DUF5655 domain-containing protein, from Actinomycetota, is the target here, and the binder is an antibody Fv made of a VH and a VL chain. Residues are numbered sequentially along each chain, not by an antibody scheme. Every structure and every outcome below is a model's prediction, not a laboratory measurement.

Target sequence: MSVEDYLATAPEHERPVAAALIAHAAGLEEAVVEPVSVGLILKRRSTFVMARTMTRWVSLGISLPRVVADPAPDRKVQQYSSTYHHVWNVRTVDDLLPLLGLVDEAYEADA

Starting Fv, VH then VL: VH: EVQLVESGGGLVQPGGSLRLSCAASGFTLFFQDMVWVRQAPGKGLEWVAFIKLGTSITYYADTMKGRFTISRDNSKNTLYLQMNSLRAEDTAVYYCTRVLAGSFSPRVWGQGTLVTVSS VL: DIQMTQSPSSLSASVGDRVTITCSASSSVSYVYWYQQKPGKSPKPWIYRTSNLMSGVPSRFSGSGSGTDFTLTISSLQPEDFATYYCQHGGNFPLTFGQGTKVEIK

Predicted complex (target, then binder):
């Protein structure tokens, strides 16, 4: 499935958020956007972002080399080796925008 | 292919105005943090202006405040720098850059456009 | 405002020499970024987050440091390394660059 096909068939609540994330990720030269069964992932050396389709929001997972308190994650931060998996519940593009700096941080750290 | 192409530089008298353009291809400007950086002949790099992705929030270096305005036209995928009340010390090559939102590090640079402010 | 001061302002060295450029911040920063600029060209991103080489940057380059003191090192200088190198901090405004270090080959 192409990114264009995914976006065309995405639920109405997800489509603006997914489109914004895809448009931002196009600026990350080494990042690959990949549709998966549960949503979208961003990969560089590994998966650094997972956007899961939920019933009424997008569950945005970001893997960072530190624990982030602001914005406060919506789930308990899980540690995997030297990385910390954070999740935010994203309902609108406005919810996404303050997280895009963290997406970029995760991208750079996934060197 | 990601590219930034600046234009609109030229010779202008002190007190004059000039608008620089930066055409972006290969990505959507609206979802990227963008910065203007300048370099006077034989000198170092100096940050000029910033526009925050997805918003109209802007920041300027102190010496440019009130004189320069950064903006974008999303329908043309083009970034602008409006320069008013130009002074001789504004003579520089002006670079359009895409920066990463978390670090504000310029990662994509245009080739630059020269602005010369002289009588 | 955080000022970035590079040392030296210029240097002349022979092919094969080890070259070290320093970058000092007026207060603690998390990371610095390095750019290489050749005459008549725009700056190129060179080192990101203090120590990571951009794709295509030769392994003879390295970056290190923390707090206020950072370095760029060229382990064995080559003719193509003639350039001016800039350090930069990001993470808050204003964004500031070091004044640059010009590296000349003898």
């Amino acid at each position: 499935m192409s990114v264009e096909d995914y976006l065309a068939t995405a639920p109405e609540h997800e489509r603006p958020v997914a489109a914004a994330l895809i448009a931002h990720a196009a600026g990350l030269e080494e990042a690959v956007v990949e549709p998966v069964s549960v949503g979208l992932i961003l990969k560089r050396r590994s998966t650094f972002v997972m956007a899961r389709t939920m019933t009424r929001w997008v569950s945005l997972g970001i893997s960072l080399p530190r624990v982030v308190a602001d914005p406060a994650p919506d789930r308990k931060v899980q540690q995997y080796s030297s990385t910390y998996h954070h999740v935010w519940n994203v309902r609108t593009v406005d919810d996404l925008l303050p997280l895009l700096g963290l997406v970029d941080e995760a991208y750079e750290a996934d060197a | 292919e990601v590219q930034l192409v600046e234009s609109g530089g030229g010779l202008v008298q002190p007190g004059g105005s000039l608008r620089l353009s930066c055409a972006a291809s290969g990505f959507t400007l609206f979802f990227q943090d963008m910065v203007w950086v300048r370099q006077a002949p034989g000198k170092g790099l100096e940050w000029v202006a910033f526009i925050k992705l997805g918003t109209s929030i802007t920041y300027y270096a102190d010496t440019m405040k009130g004189r320069f305005t950064i903006s974008r036209d999303n329908s043309k995928n083009t970034l602008y720098l409006q320069m008013n009340s130009l002074r001789a010390e504004d003579t520089a090559v002006y670079y359009c850059t895409r920066v990463l939102a978390g670090s504000f590090s310029p990662r994509v640079w245009g080739q630059g456009t020269l602005v010369t402010v002289s009588s | 405002d955080i000022q970035m001061t590079q040392s030296p302002s210029s240097l002349s060295a022979s092919v094969g020499d080890r070259v070290t450029i320093t970058c000092s911040a007026s207060s603690s920063v998390s990371y610095v970024y390095w750019y290489q600029q050749k005459p008549g060209k725009s700056p190129k991103p060179w080192i990101y987050r203090t120590s990571n080489l951009m794709s295509g940057v030769p392994s003879r380059f390295s970056g290190s440091g923390s707090g206020t003191d950072f370095t760029l090192t060229i382990s064995s200088l080559q003719p193509e390394d003639f350039a001016t190198y800039y350090c930069q901090h990001g993470g808050n405004f204003p964004l500031t660059f070091g004044q640059g270090t010009k590296v000349e080959i003898k």

In the starting model, the Fv sat across helical surfaces of the target and the loops beside them. From CDR-H1, VH F31 rested against the target's A20, A23 and H24, while the side chain of VH Q32 hydrogen-bonded to the backbone of A23 and H24. VH L53 in CDR-H2 lay against the target's L100. CDR-H3 reached G27 through VH R98, D104 through VH L100 and A101, and E108 through VH L100 and a salt bridge from VH R107. The VL gathered around the same glutamate: Y33 hydrogen-bonded to it, and Y48 and R49 lay against it, with Y48 also hydrogen-bonding to the target's R44.

The first variant carried VH L100W. The leucine, in CDR-H3, made nonpolar contact with the target's D104 and E108. The swap likely disfavors complex formation, and by a large predicted margin against the starting design, which remained the current lead. The model could not place the tryptophan variant with confidence, so there were no new contacts to read. Tryptophan is much bulkier than leucine, and the space here may be too small for it.

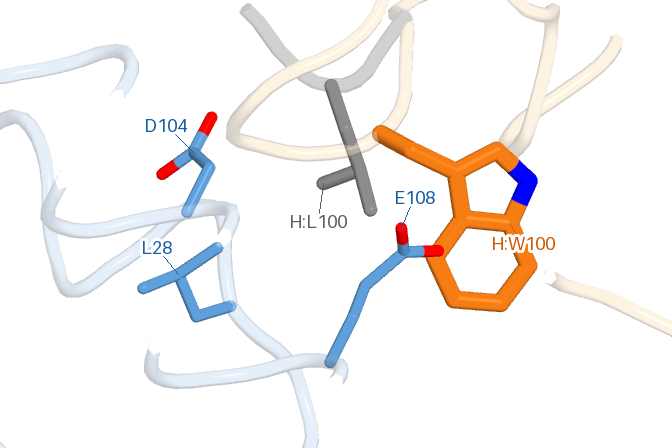
Close-up of VH L100W laid onto the earlier design's pose, with the old side chain in gray, the new one in orange and the target's L28, D104 and E108 in blue. Each close-up shows one of several predicted models, with close polar atoms joined by dashes; the text goes by what most predictions agree on, which may be fewer bonds.

The second variant, VH A101S, altered the neighboring CDR-H3 residue, whose backbone hydrogen-bonded to the target's D104. The variant's predicted affinity for the target increased, and S101 was carried forward in the current lead. The backbone hydrogen bond to D104 persisted, and no new contact appeared. The modelled contacts therefore do not explain the gain.

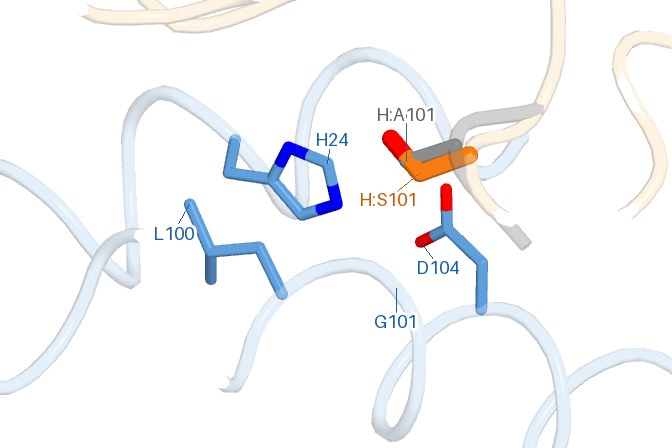
Close-up of VH A101S with the target's H24, L100, G101 and D104.

VH R98N came next, also in CDR-H3. The arginine's side chain hydrogen-bonded to the backbone of the target's G27 and lay against that glycine. Following R98N, this binder is predicted to bind the target more tightly than the lead before it, and N98 was kept. The asparagine itself made only marginal contact with G27. Elsewhere, VH F27 now met the target's A26 and G27 and VH F31 reached V93, while VH L53 lost its contact with L97. Perhaps the smaller side chain left room for the phenylalanine to settle against the helix.

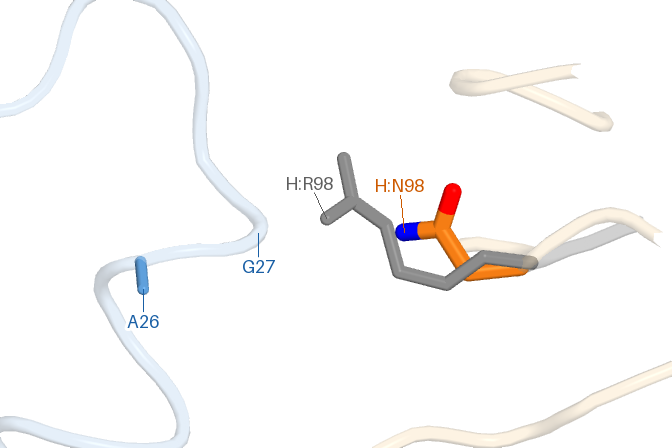
Close-up of VH R98N with the target's A26 and G27.

The variant after that was VH G54M, in CDR-H2. Glycine has no side chain to offer, and it had only a slight contact with the target's L97. Given G54M, the model would expect improved binding, and M54 joined S101 and N98 in the current lead. The methionine lay against V93 and L97, and VH K52 and L53 also came to touch L97. In exchange, VH F31 gave up V93 and L97, and VH L100 gave up Y107. A long nonpolar side chain plausibly suits this valine and leucine surface.

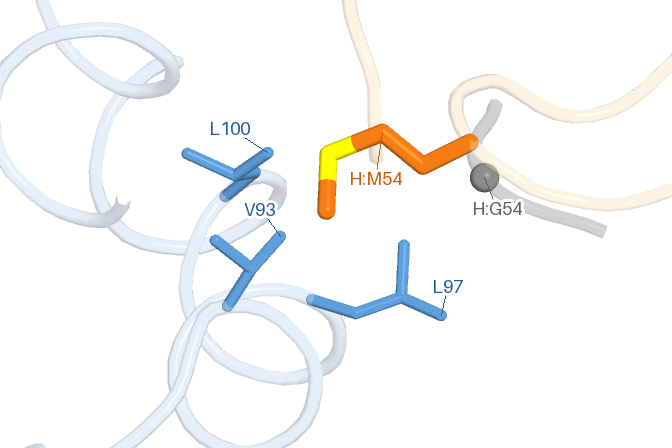
Close-up of VH G54M with the target's V93, L97 and L100.

Consider VH F27L, in CDR-H1, where the phenylalanine touched the target's A26 and G27. The swap is not predicted to change binding noticeably, so the current lead stood. Leucine kept A26 but not G27, and VH K52 and L53 both lost L97. Leucine is nonpolar too, which may be enough beside A26, though the contacts do not show why the other losses cost so little.

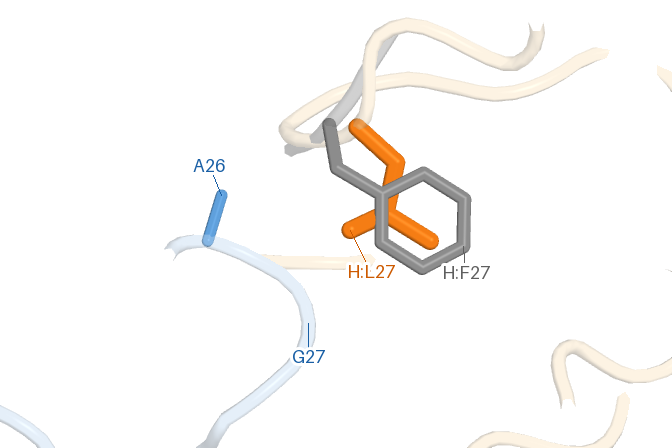
Close-up of VH F27L with the target's A26 and G27.

VH S101F returned to CDR-H3. In the current lead, S101 hydrogen-bonded to the target's D104 through both its backbone and its side chain. The swap likely disfavors complex formation, with a large predicted loss, and it was not adopted. The whole pose shifted, and F101 held no stable contact with the target. VH K52 also lost L97, and VL R49 lost A109. The likeliest reason is size: a phenylalanine may not fit where a serine did.

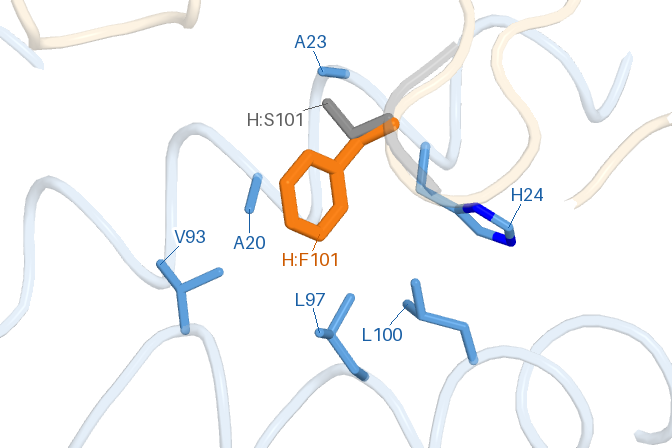
Close-up of VH S101F, with the old binder laid onto the new pose and the target's A20, A23, H24, V93, L97 and L100 drawn.

VH L53F changed the CDR-H2 leucine that sat against the target's L97 and L100. The variant's predicted affinity for the target decreased sharply, and L53 was retained. No reliable placement emerged for the phenylalanine variant. Both residues are nonpolar, so the bulk of the aromatic ring is the more plausible obstacle.

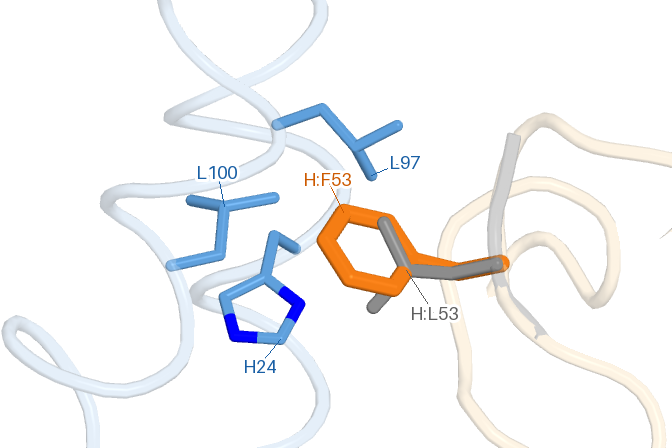
Close-up of VH L53F laid onto the earlier design's pose, with the target's H24, L97 and L100.

The same leucine was then exchanged in VH L53M, again starting from contacts with the target's L97 and L100. Following L53M, this binder is predicted to bind the target far less tightly than the current lead, which was left unchanged. Here too the model gave no trustworthy pose. Methionine is nonpolar and not much larger than leucine, so neither polarity nor bulk accounts easily for so large a drop. The cause remains open.

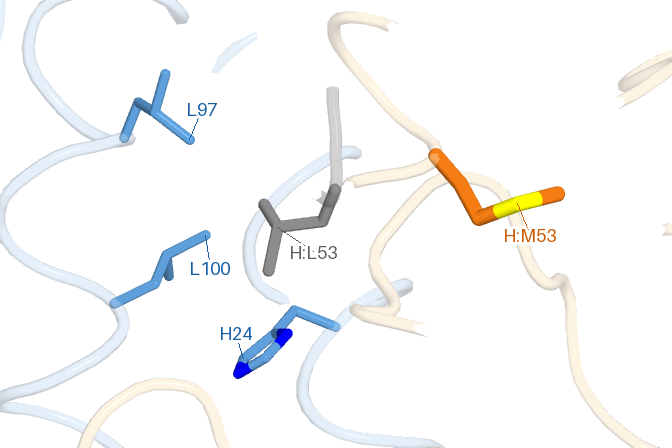
Close-up of VH L53M laid onto the earlier design's pose, with the target's H24, L97 and L100.

VL Y33R moved to the light chain. In CDR-L1, Y33 both hydrogen-bonded to the target's E108 and lay against it. Given Y33R, the model would expect greatly diminished binding, and the tyrosine stayed. The arginine did form a salt bridge with E108, but VH R107 lost its own, and VH K52 lost L97. VH N98 gained a side-chain hydrogen bond to the backbone of G27, and VH L100 touched Y107. One inference is that two arginines competed for a single glutamate, so the new charge replaced an interaction more than it added one.

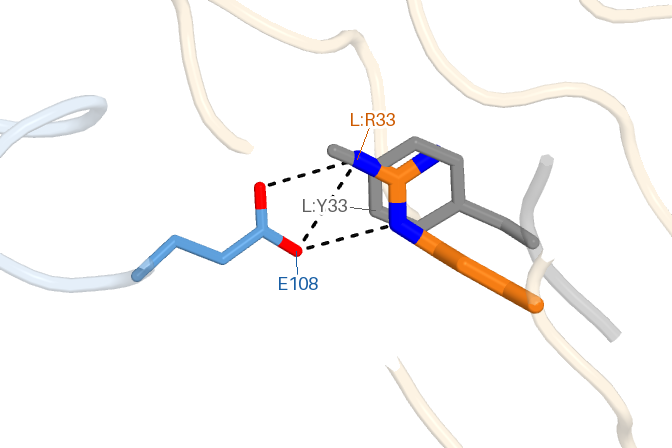
Close-up of VL Y33R with the target's E108.

Now take VH S101Y, at the serine whose backbone and side chain both hydrogen-bonded to the target's D104. It is predicted to hurt binding badly, and the current lead kept S101. The tyrosine variant had no dependable pose. Tyrosine can form hydrogen bonds, so its size is again the simpler explanation.

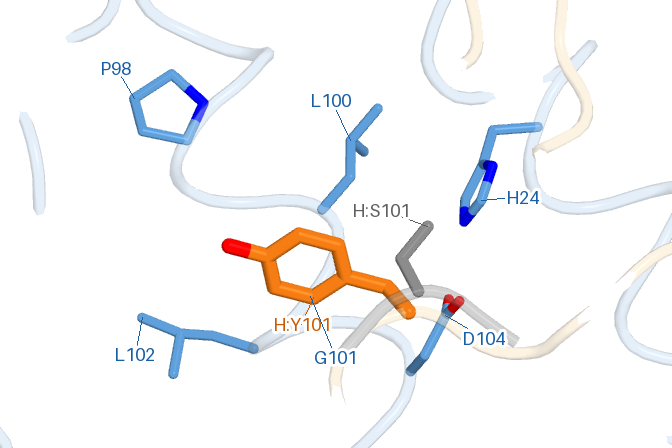
Close-up of VH S101Y laid onto the earlier design's pose, with the target's H24, P98, L100, G101, L102 and D104.

VH S101A put alanine back at that position, removing the hydroxyl that hydrogen-bonded to the target's D104. The swap likely leaves complex formation about as it was, and the lead did not change. A101 kept the backbone hydrogen bond to D104, while VH K52 lost L97 and VL R49 lost A109. Alanine is small enough to fit, and the serine side chain's hydrogen bond seems to add little in this context, even though serine had been favored over alanine in the starting design.

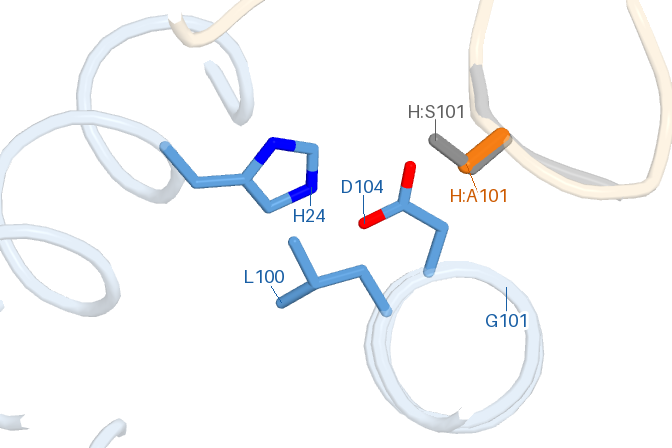
Close-up of VH S101A with the target's H24, L100, G101 and D104.

VH L100F revisited the CDR-H3 leucine lying against the target's D104 and E108. The variant's predicted affinity for the target decreased greatly, and L100 remained. As with tryptophan here, no confident placement was obtained. An aromatic side chain may simply be too large at this point.

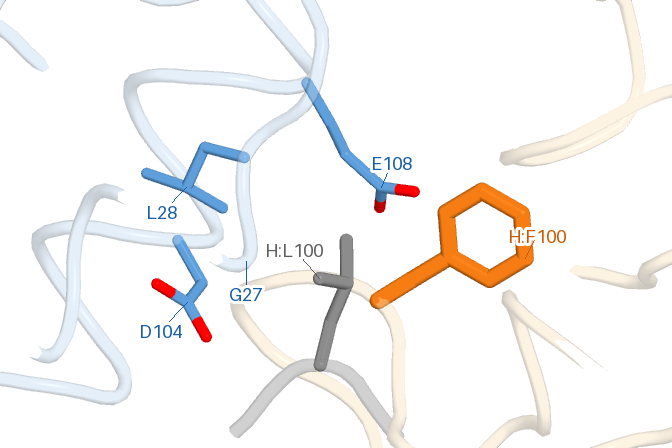
Close-up of VH L100F laid onto the earlier design's pose, with the target's G27, L28, D104 and E108.

VH Q32L replaced the CDR-H1 glutamine whose side chain hydrogen-bonded to the backbone of the target's A23 and H24. Following Q32L, this binder is predicted to bind the target less tightly, a plain loss though not among the most severe, and Q32 was kept. The leucine lay against H24, and VH K52 lost L97. A leucine side chain cannot hydrogen-bond, so it probably could not replace what the glutamine had supplied.

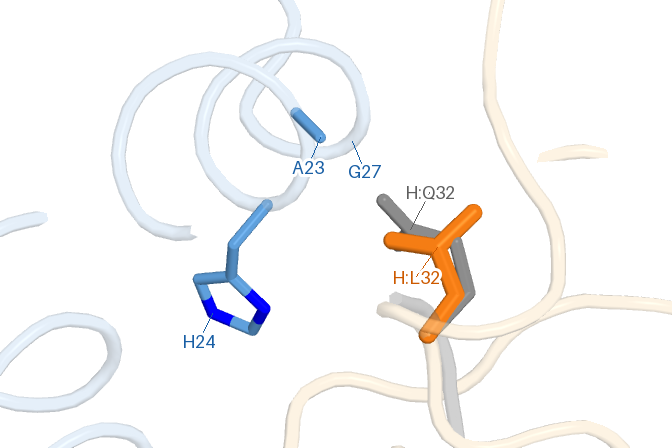
Close-up of VH Q32L with the target's A23, H24 and G27.

VH S101K tried a positive charge where S101 hydrogen-bonded to the target's D104 by backbone and side chain. Given S101K, the model would expect much diminished binding, and the current lead was unaltered. The lysine variant had no well-defined pose. A charge opposite to that of D104 might look attractive, but the long side chain probably could not be accommodated.

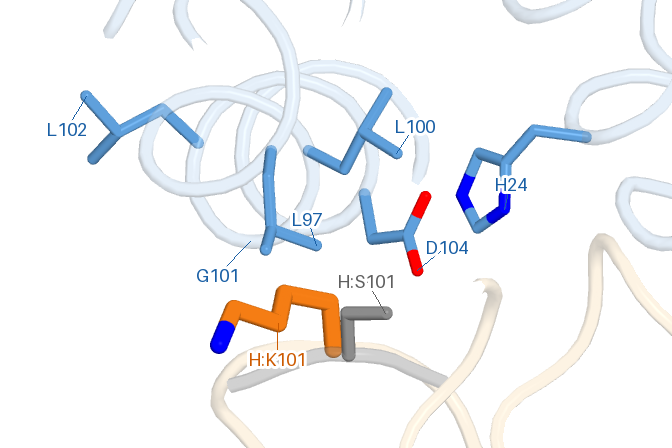
Close-up of VH S101K laid onto the earlier design's pose, with the target's H24, L97, L100, G101, L102 and D104.

VH L53D put an acid where L53 met the target's L97 and L100. It is predicted to hurt binding severely, and the leucine stayed in place. The model again reached no confident pose. A negative charge is poorly matched to two leucines, which may explain the loss.

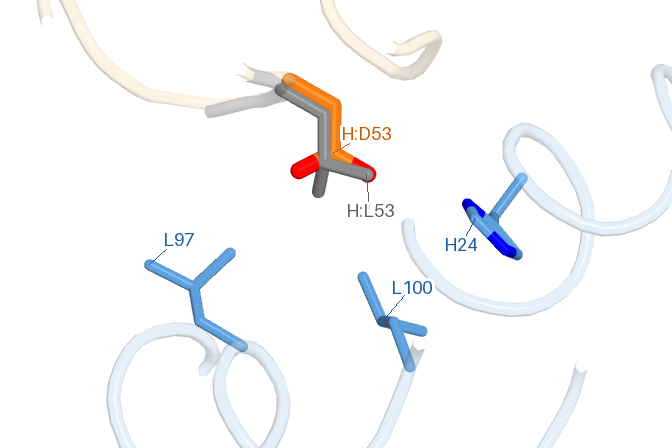
Close-up of VH L53D with the target's H24, L97 and L100.

The best design overall was therefore the lead carrying VH A101S, R98N and G54M, predicted to be far better than the starting Fv, with a confidently modelled interface.

Final Fv, VH then VL: VH: EVQLVESGGGLVQPGGSLRLSCAASGFTLFFQDMVWVRQAPGKGLEWVAFIKLMTSITYYADTMKGRFTISRDNSKNTLYLQMNSLRAEDTAVYYCTNVLSGSFSPRVWGQGTLVTVSS VL: DIQMTQSPSSLSASVGDRVTITCSASSSVSYVYWYQQKPGKSPKPWIYRTSNLMSGVPSRFSGSGSGTDFTLTISSLQPEDFATYYCQHGGNFPLTFGQGTKVEIK

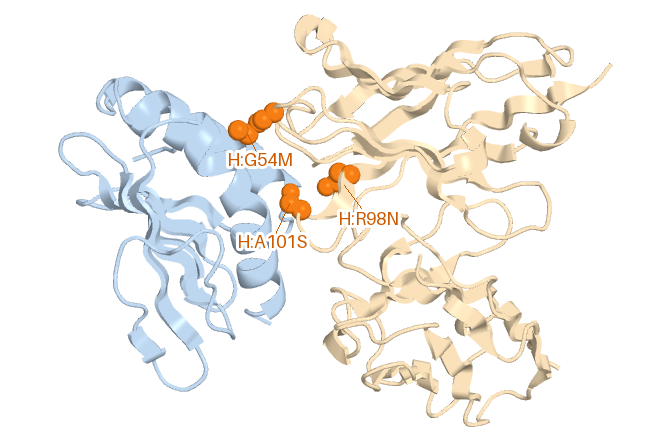
The whole final complex, with the target in pale blue, the binder in pale orange and the side chains that differ from the start shown as orange spheres.

For this target, the predictions favor nonpolar CDR-H2 side chains against the helical surface formed by V93, L97 and L100. VH L53 should stay leucine, since phenylalanine, methionine and aspartate all failed there, and methionine at VH 54 is preferred to glycine. In CDR-H1, VH Q32 is worth keeping for its side-chain hydrogen bonds to the backbone of A23 and H24, while VH 27 accepts phenylalanine or leucine beside A26. In CDR-H3, VH 101 needs a small residue near D104: serine or alanine serves, with serine's advantage depending on context, and phenylalanine, tyrosine and lysine are to be avoided. VH L100 should not be exchanged for a large aromatic. At VH 98, asparagine is favored over arginine, perhaps because it takes up less room. Around E108, the predictions favor keeping VL Y33 as tyrosine alongside the VH R107 salt bridge, rather than adding a second arginine at VL 33.